The starting design is a nanobody set against a bacterial low-complexity protein, possibly a single domain of it. It rests its CDR2, CDR3 and some framework on loops near the target's N-terminus.

Target: MSQNCPGCNLQGVDLGEASLMRANLAGANLSNAKLTRANLKWANLKGANLTGADLSGANLAGADLAGANLERANLTGANLEQTNLRGATIDGAIGLDLEKAIR

Starting design: QVQLQESGGGVVGPGGSLRLACAFSGRTSSLELLAWFRQTPGEERDFVAAIYVSRNFTSYGDFVEGRFTITRDNAKNTVNLQMNFLKPEDTADYYCAASTSTTSIRKYDYWGQGTQVTVSS

Co-folded model of the target and the binder:
Amino acid sequence: MSQNCPGCNLQGVDLGEASLMRANLAGANLSNAKLTRANLKWANLKGANLTGADLSGANLAGADLAGANLERANLTGANLEQTNLRGATIDGAIGLDLEKAIR
Amino acid sequence: QVQLQESGGGVVGPGGSLRLACAFSGRTSSLELLAWFRQTPGEERDFVAAIYVSRNFTSYGDFVEGRFTITRDNAKNTVNLQMNFLKPEDTADYYCAASTSTTSIRKYDYWGQGTQVTVSS
Repeated sequence: MSQNCPGCNLQGVDLGEASLMRANLAGANLSNAKLTRANLKWANLKGANLTGADLSGANLAGADLAGANLERANLTGANLEQTNLRGATIDGAIGLDLEKAIR
Repeated sequence: QVQLQESGGGVVGPGGSLRLACAFSGRTSSLELLAWFRQTPGEERDFVAAIYVSRNFTSYGDFVEGRFTITRDNAKNTVNLQMNFLKPEDTADYYCAASTSTTSIRKYDYWGQGTQVTVSS
């Protein structure tokens, strides 16, 4: 069953290796969260606050991050295949590989 | 100051179910993260499931595939893992863990001794 947590306060929590596939996290506060190697395939992260989040090795394939804040996020090794980054802020993001993302 | 005791492990056939329990004692009021991990000899610990107490949120590892459910019983001071549709790959030592912080699932303050789950092939 997919998680349904729009607008949730998950600031600073460690969700490393968590299965969040197809989760609804629209508008969630994930600032400074640890999402290392998390499975976020097809997750809804529209407008989420991911400022300073550690997404290293995370699978974001097909995820919707439209309007999300990724400032200073670590995306080293993250899978961004078909990830929607339209309108996302990426200033200071690390390891961002946009080759396969949608902007 | 927190002690954890696992129970409920055992031997079960493929497709079977087991319910693990972890009893907490001592100064338990500050615990914020309650979790289960598993380990097979020669491998690193795998994350199974966690409860983020004050965030009313749970998470599972990918291999769980909806088969396990973590729950907390505040009255009994336990965290439980219901494991259904068990496969031989689920054979491992299962450990409960607790932390006063939600910021690290790999560096828990307190660990139990483990309970063995064996799923016969």

Structures and binding outcomes here are all computed from modelled interfaces, not measured. Numbering is sequential along each chain rather than by an antibody scheme, and every substitution is in the binder.

In CDR2, Tyr52 and Phe57 lie against a largely hydrophobic target patch, Arg55 reaches the target's backbone, and Thr58 hydrogen-bonds to target Gln3. Framework Tyr60 and Asp62 hold target Ser19 and Asn39. In CDR3, Thr102 and Ile105 make backbone hydrogen bonds to target Asp14, and Arg106 forms a salt bridge with target Glu17. This design is the first baseline.

Round 1 evaluates F57Y, T103E and R106S, and the predicted effect on binding is strongly unfavorable. The variant has no reliable placement. Phe57 had contacted target Gln3, Cys5, Leu10 and Leu15, where a hydroxyl may be hard to satisfy. The variant also gives up the salt bridge and adds an acid near target Asp14.

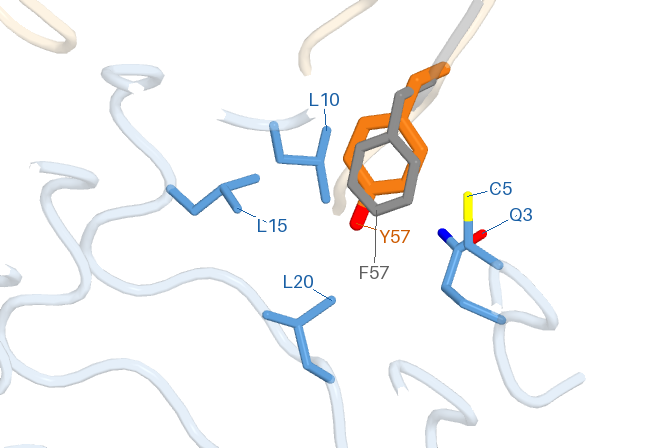
F57Y laid onto the earlier pose near target Gln3, Cys5, Leu10, Leu15 and Leu20, with the old side chain gray, the new one orange and target residues blue. These views use one predicted model apiece and draw its polar contacts as dashes; the description keeps to bonds found in a majority of the models.

In round 2, with R55T, F57W and I105S, predicted binding goes down sharply. No dependable pose emerges. Threonine probably cannot repeat Arg55's hydrogen bonds to the backbone of target Asn9 and Gln11, tryptophan may crowd the patch, and serine lacks the bulk that Ile105 laid against target Asp14 and Gly16.

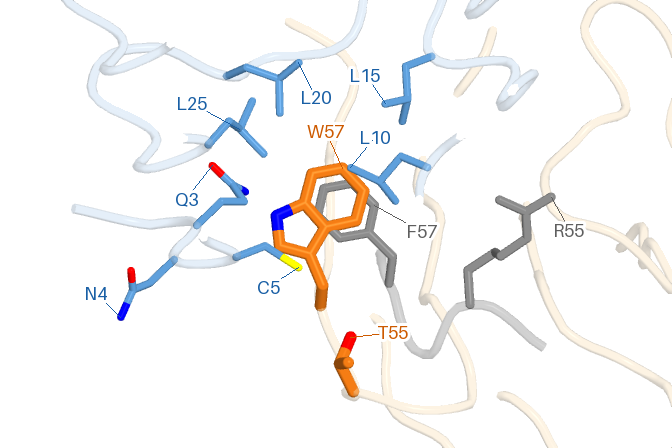
F57W and R55T near target Gln3, Cys5, Leu10, Leu15 and Leu20.

With Y52V, S104T and I105V in round 3, the binder is expected to grip far worse. Its position is uncertain. Tyr52 had spanned target Val13, Asp14 and Leu15 and hydrogen-bonded to the Asp14 backbone. Valine is short and has no hydroxyl, a plausible cost, though the CDR3 changes may contribute.

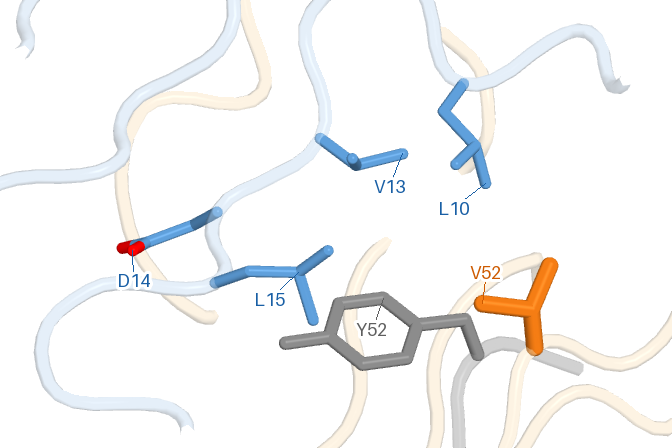
Y52V near target Leu10, Val13, Asp14 and Leu15.

Round 4 tests Y52W, F57L and S104K, and the prediction is strongly unfavorable. Both CDR2 aromatics on the patch change at once, one growing and one shrinking, while Ser104 had only grazed target Asp14 and Lys34. Without a trustworthy pose, the cause cannot be assigned.

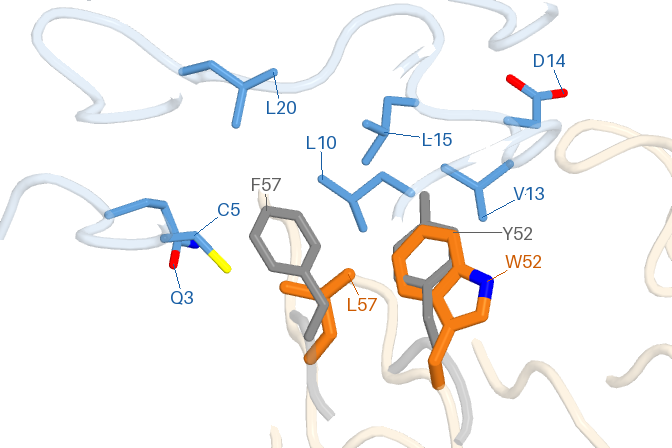
F57L and Y52W laid onto the earlier pose near target Leu10, Val13, Leu15 and Leu20.

Under R55F and R106H in round 5, computed binding falls steeply. The binder does not settle on the target. Phenylalanine cannot donate Arg55's hydrogen bonds, and mostly neutral histidine is a poor salt-bridge partner for target Glu17, so losing both polar links together may matter.

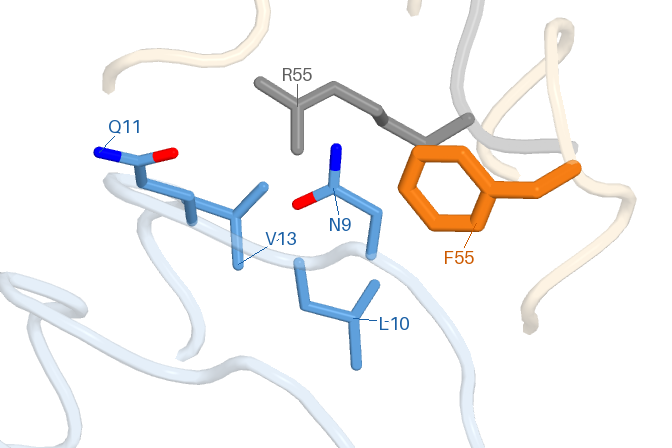
R55F near target Asn9, Leu10, Gln11 and Val13.

With T103L and S104D in round 6, the modelled grip is worse, and the pose is again unreliable. Both original residues only skimmed the target around Asp14 and Lys34, so lost contacts explain little. Repulsion between the new aspartate and target Asp14 is one possibility.

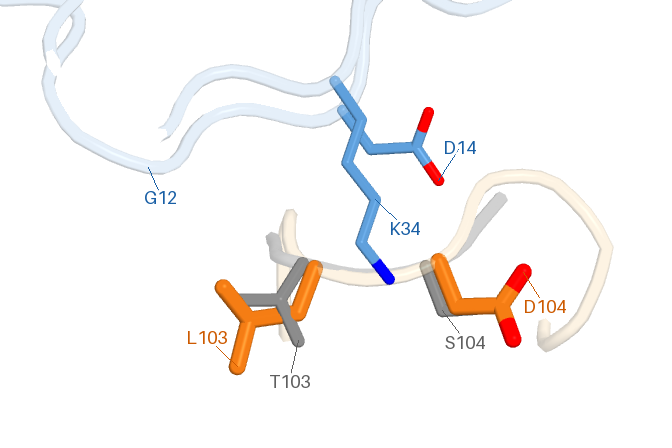
T103L and S104D near target Gly12, Asp14 and Lys34.

Round 7 evaluates F57Y, S104Q and R106L, and the computed call is strongly unfavorable. No firm placement is found. As in round 1, a hydroxyl added at the hydrophobic patch comes with removal of the charge facing target Glu17, so the two effects remain entangled.

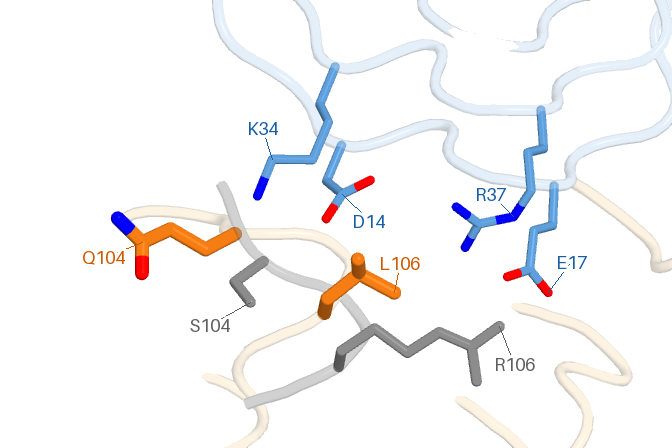
R106L and S104Q laid onto the earlier pose near target Asp14, Glu17, Lys34 and Arg37.

In round 8, with T102S and T103Q, predicted binding goes up, and the pair enters the baseline. Ser102 keeps the backbone hydrogen bond with target Asp14 but loses threonine's contact with Val13. Gln103 brushes target Gly12 and Asp14 and no longer Lys34. These contacts do not explain the gain. In this baseline, Arg106 only grazes target Glu17.

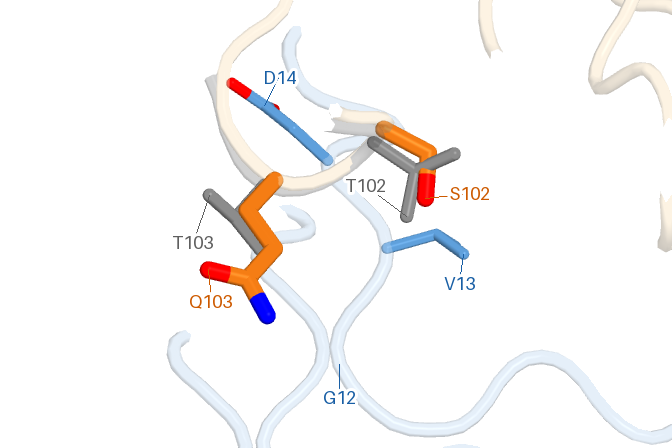
T102S and T103Q near target Gly12, Val13 and Asp14.

With Y52R, S102W and R106D in round 9, the binder is predicted to hold far less well. It has no convincing pose. Arginine brings charge to the hydrophobic patch, tryptophan adds bulk beside a backbone hydrogen bond, and aspartate faces acidic target Asp14 and Glu17. Any of these could hurt.

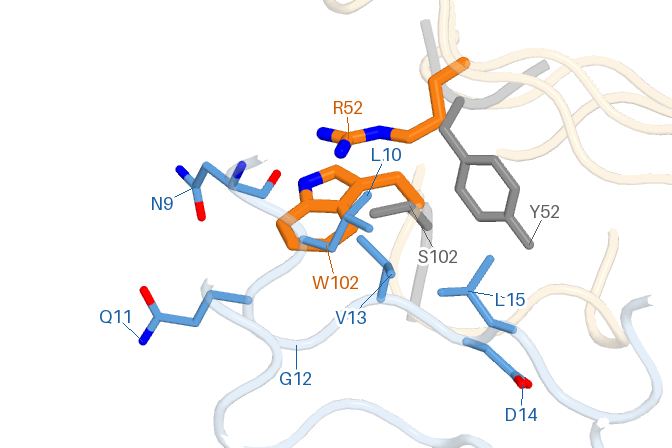
S102W and Y52R laid onto the earlier pose near target Leu10, Val13, Asp14 and Leu15.

Round 10 tests R55F, S102T and Q103D, and the predicted effect is strongly unfavorable. The placement is uncertain. Phenylalanine again removes Arg55's hydrogen-bond donors, threonine undoes part of round 8, and aspartate puts like charge near target Asp14.

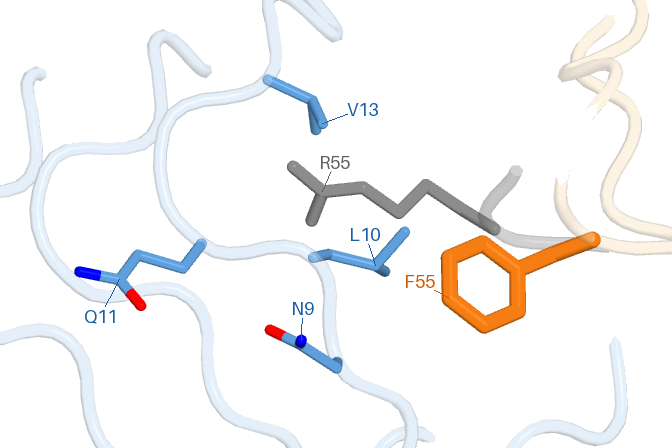
R55F laid onto the earlier pose near target Asn9, Leu10, Gln11 and Val13.

Under R55I, S102K and R106Y in round 11, expected binding drops a long way, with no stable pose to inspect. Isoleucine cannot replace Arg55's bonds to the target backbone, and lysine may be too long where Ser102 approaches target Asp14. Arg106 had little contact to lose.

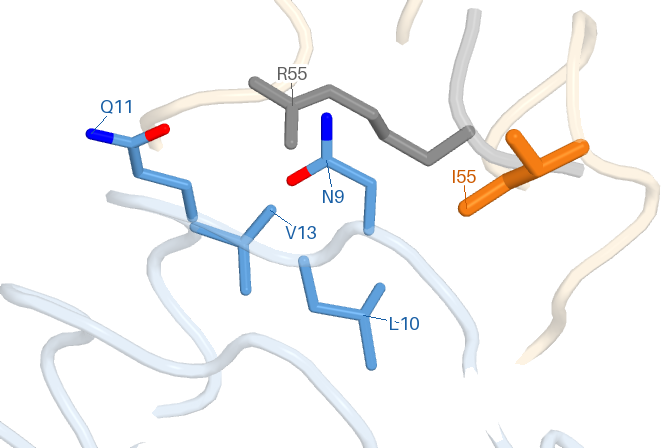
R55I near target Asn9, Leu10, Gln11 and Val13.

With F57L, S59P and R106H in round 12, the modelled grip is far better, and all three join the baseline. Leu57 keeps target Gln3, Cys5, Leu10 and Leu20 but releases Leu15. Pro59 now rests on that leucine, which Ser59 had only skimmed, and His106 hydrogen-bonds to the backbone of target Gly16.

Elsewhere in the binder, Arg55 gains contact with target Leu10, Asn56 bonds to the backbone of target Asn4, and Gln103 pairs backbones with target Asp14. Tyr52 loses target Val13 and Asp14, including its hydrogen bond. Leucine and proline may share the patch better than one large ring covers it. F57L and R106H each appeared in an earlier losing variant, so context seems to matter, and proline's own effect is not isolated.

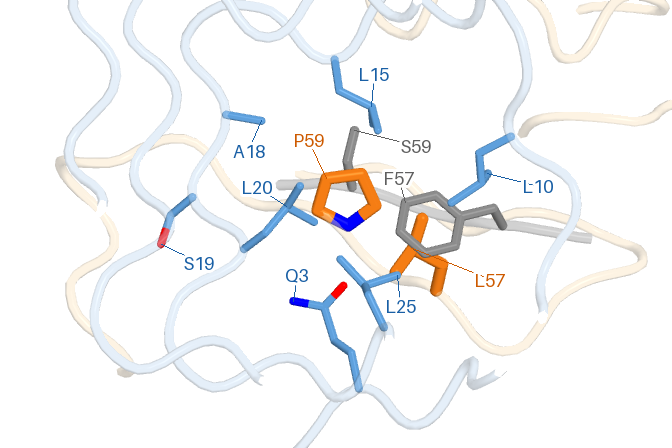
F57L and S59P near target Gln3, Leu10, Leu15, Ala18 and Leu20.

Round 13 evaluates Y52F, R55N and T58A, and the prediction is favorable, so these are carried forward too. Tyr52 was touching only target Leu15, whereas Phe52 covers Leu10, Val13 and Leu15, suggesting that the hydroxyl had become dispensable. Asn55 trades arginine's contacts with target Asn9 and Leu10 for Cys5 and Cys8, so those earlier hydrogen bonds appear replaceable. Ala58 keeps the bond to target Gln3, which needs only its backbone. Leu57 additionally reaches target Leu25, while Asn56 loses its hydrogen bond.

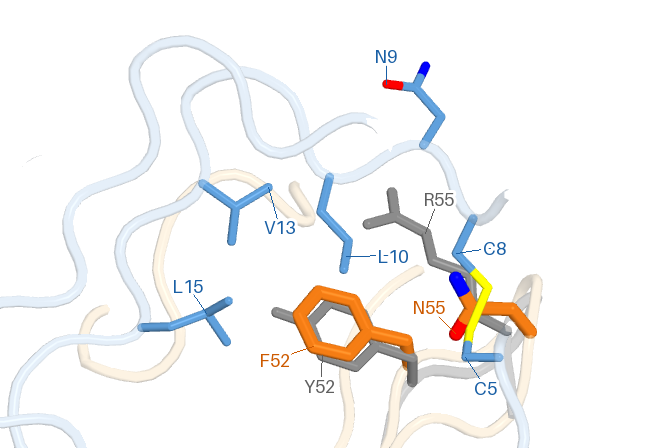
R55N and Y52F near target Cys5, Cys8, Leu10, Val13 and Leu15.

In round 14, with L57F, S102T and S104K, computed binding goes down sharply. Phe57 keeps leucine's contacts and adds target Leu15, and Ile105 gains target Asp14. However, Ala58 loses its hydrogen bond to target Gln3, and Pro59 loses target Leu20. The larger ring may displace its neighbors, although the changes at 102 and 104, both only lightly in contact, cannot be excluded.

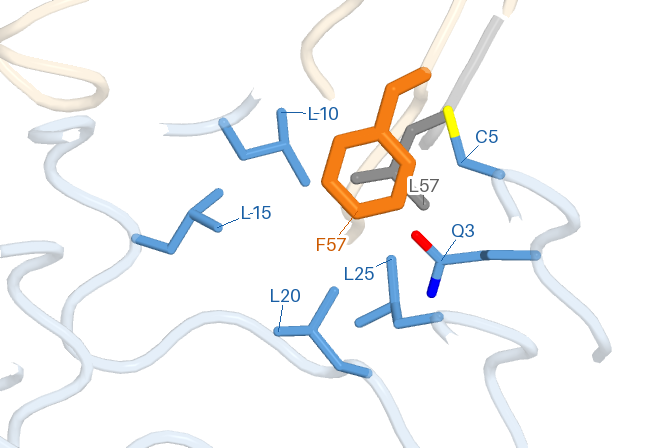
L57F near target Gln3, Cys5, Leu10, Leu15, Leu20 and Leu25.

With F52V, N56L and Q103R in round 15, the binder is expected to grip much worse. Neither Val52 nor Leu56 keeps steady contact, and Leu57 slips off target Leu25. Arg103 retains the backbone bond with target Asp14. Since Asn56 had only grazed target Gln3, the likeliest cost is Phe52's coverage of target Leu10, Val13 and Leu15.

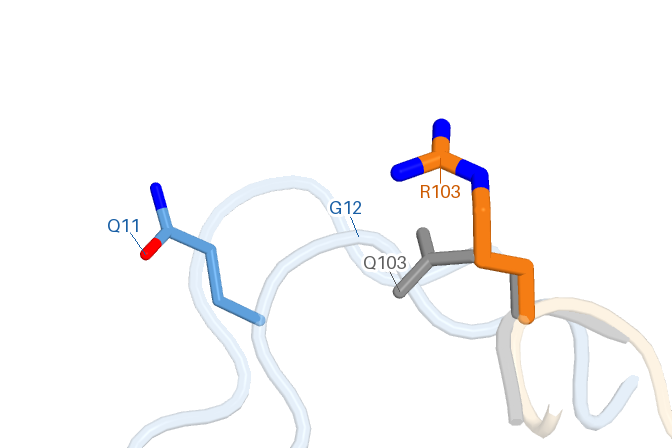
Q103R near target Gln11 and Gly12.

Round 16 tests F52H, L57V and I105W, and the computed call is strongly unfavorable. No credible pose results. Histidine is more polar than Phe52, and valine may lack Leu57's reach. Tryptophan may crowd the spot where Ile105 pairs backbones with target Asp14 and leans on Leu15.

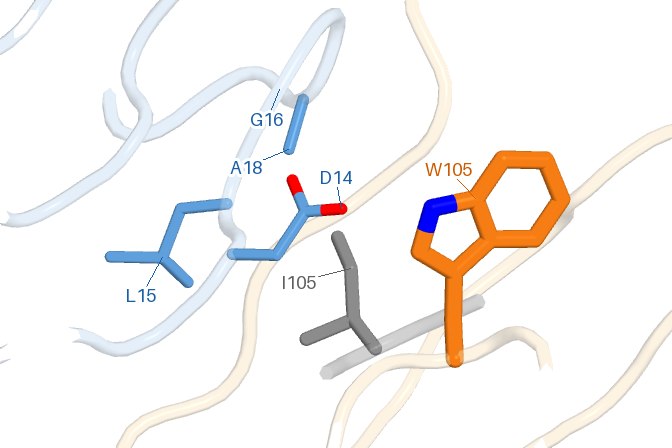
I105W laid onto the earlier pose near target Asp14, Leu15, Gly16 and Ala18.

Under F52Y, S102I and S104P in round 17, predicted binding falls heavily, and the placement is unreliable. Tyrosine returns a hydroxyl to a nonpolar site, although earlier baselines tolerated it. Ser102 and Ser104 had made only glancing contact, but isoleucine and proline could distort the CDR3 backbone that meets target Asp14.

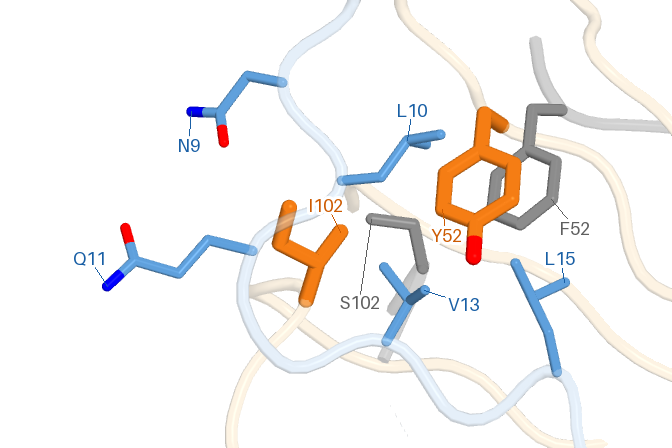
F52Y and S102I near target Leu10, Gln11, Val13 and Leu15.

The best design overall is the round 13 baseline, carrying Y52F, R55N, F57L, T58A, S59P, T102S, T103Q and R106H. It is predicted to bind far better than the start, with a confidently modelled interface.

Final design: QVQLQESGGGVVGPGGSLRLACAFSGRTSSLELLAWFRQTPGEERDFVAAIFVSNNLAPYGDFVEGRFTITRDNAKNTVNLQMNFLKPEDTADYYCAASTSSQSIHKYDYWGQGTQVTVSS

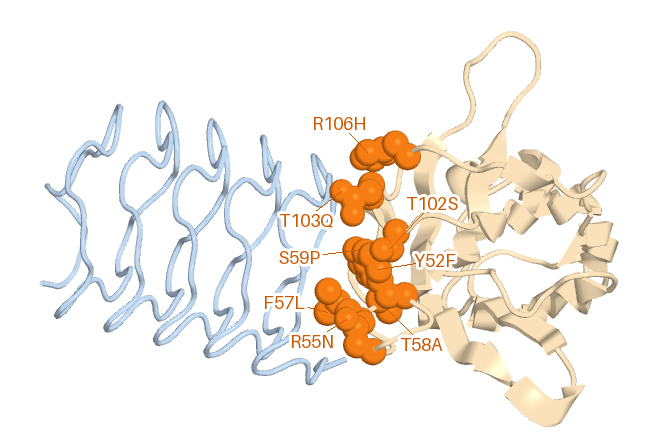
The whole final complex, with the target pale blue, the binder pale orange and side chains that differ from the start as orange spheres.

The predictions favor a binder that covers the target's Leu10, Val13, Leu15, Leu20 and Leu25 with well-fitted nonpolar side chains: phenylalanine at 52, leucine at 57, proline at 59 and isoleucine at 105. At the edge, compact Asn55 suits target Cys5 and Cys8, and framework Thr69 touches target Met1.

Around that core, the models favor hydrogen bonds, mostly involving backbone: binder Ala58 to target Gln3, Tyr60 to Ser19, Asp62 to Asn39, Gln103 and Ile105 to Asp14, and His106 to Gly16. The starting salt bridge appears unnecessary, and small serines at 102 and 104 fit the best design.

The predictions argue against shrinking 52 to valine, putting large rings at 57 or hydrophobic residues at 55, adding bulk at 102 or 105, and placing acids near target Asp14 and Glu17. Because every round combines substitutions, these preferences are inferred from combinations rather than established one position at a time.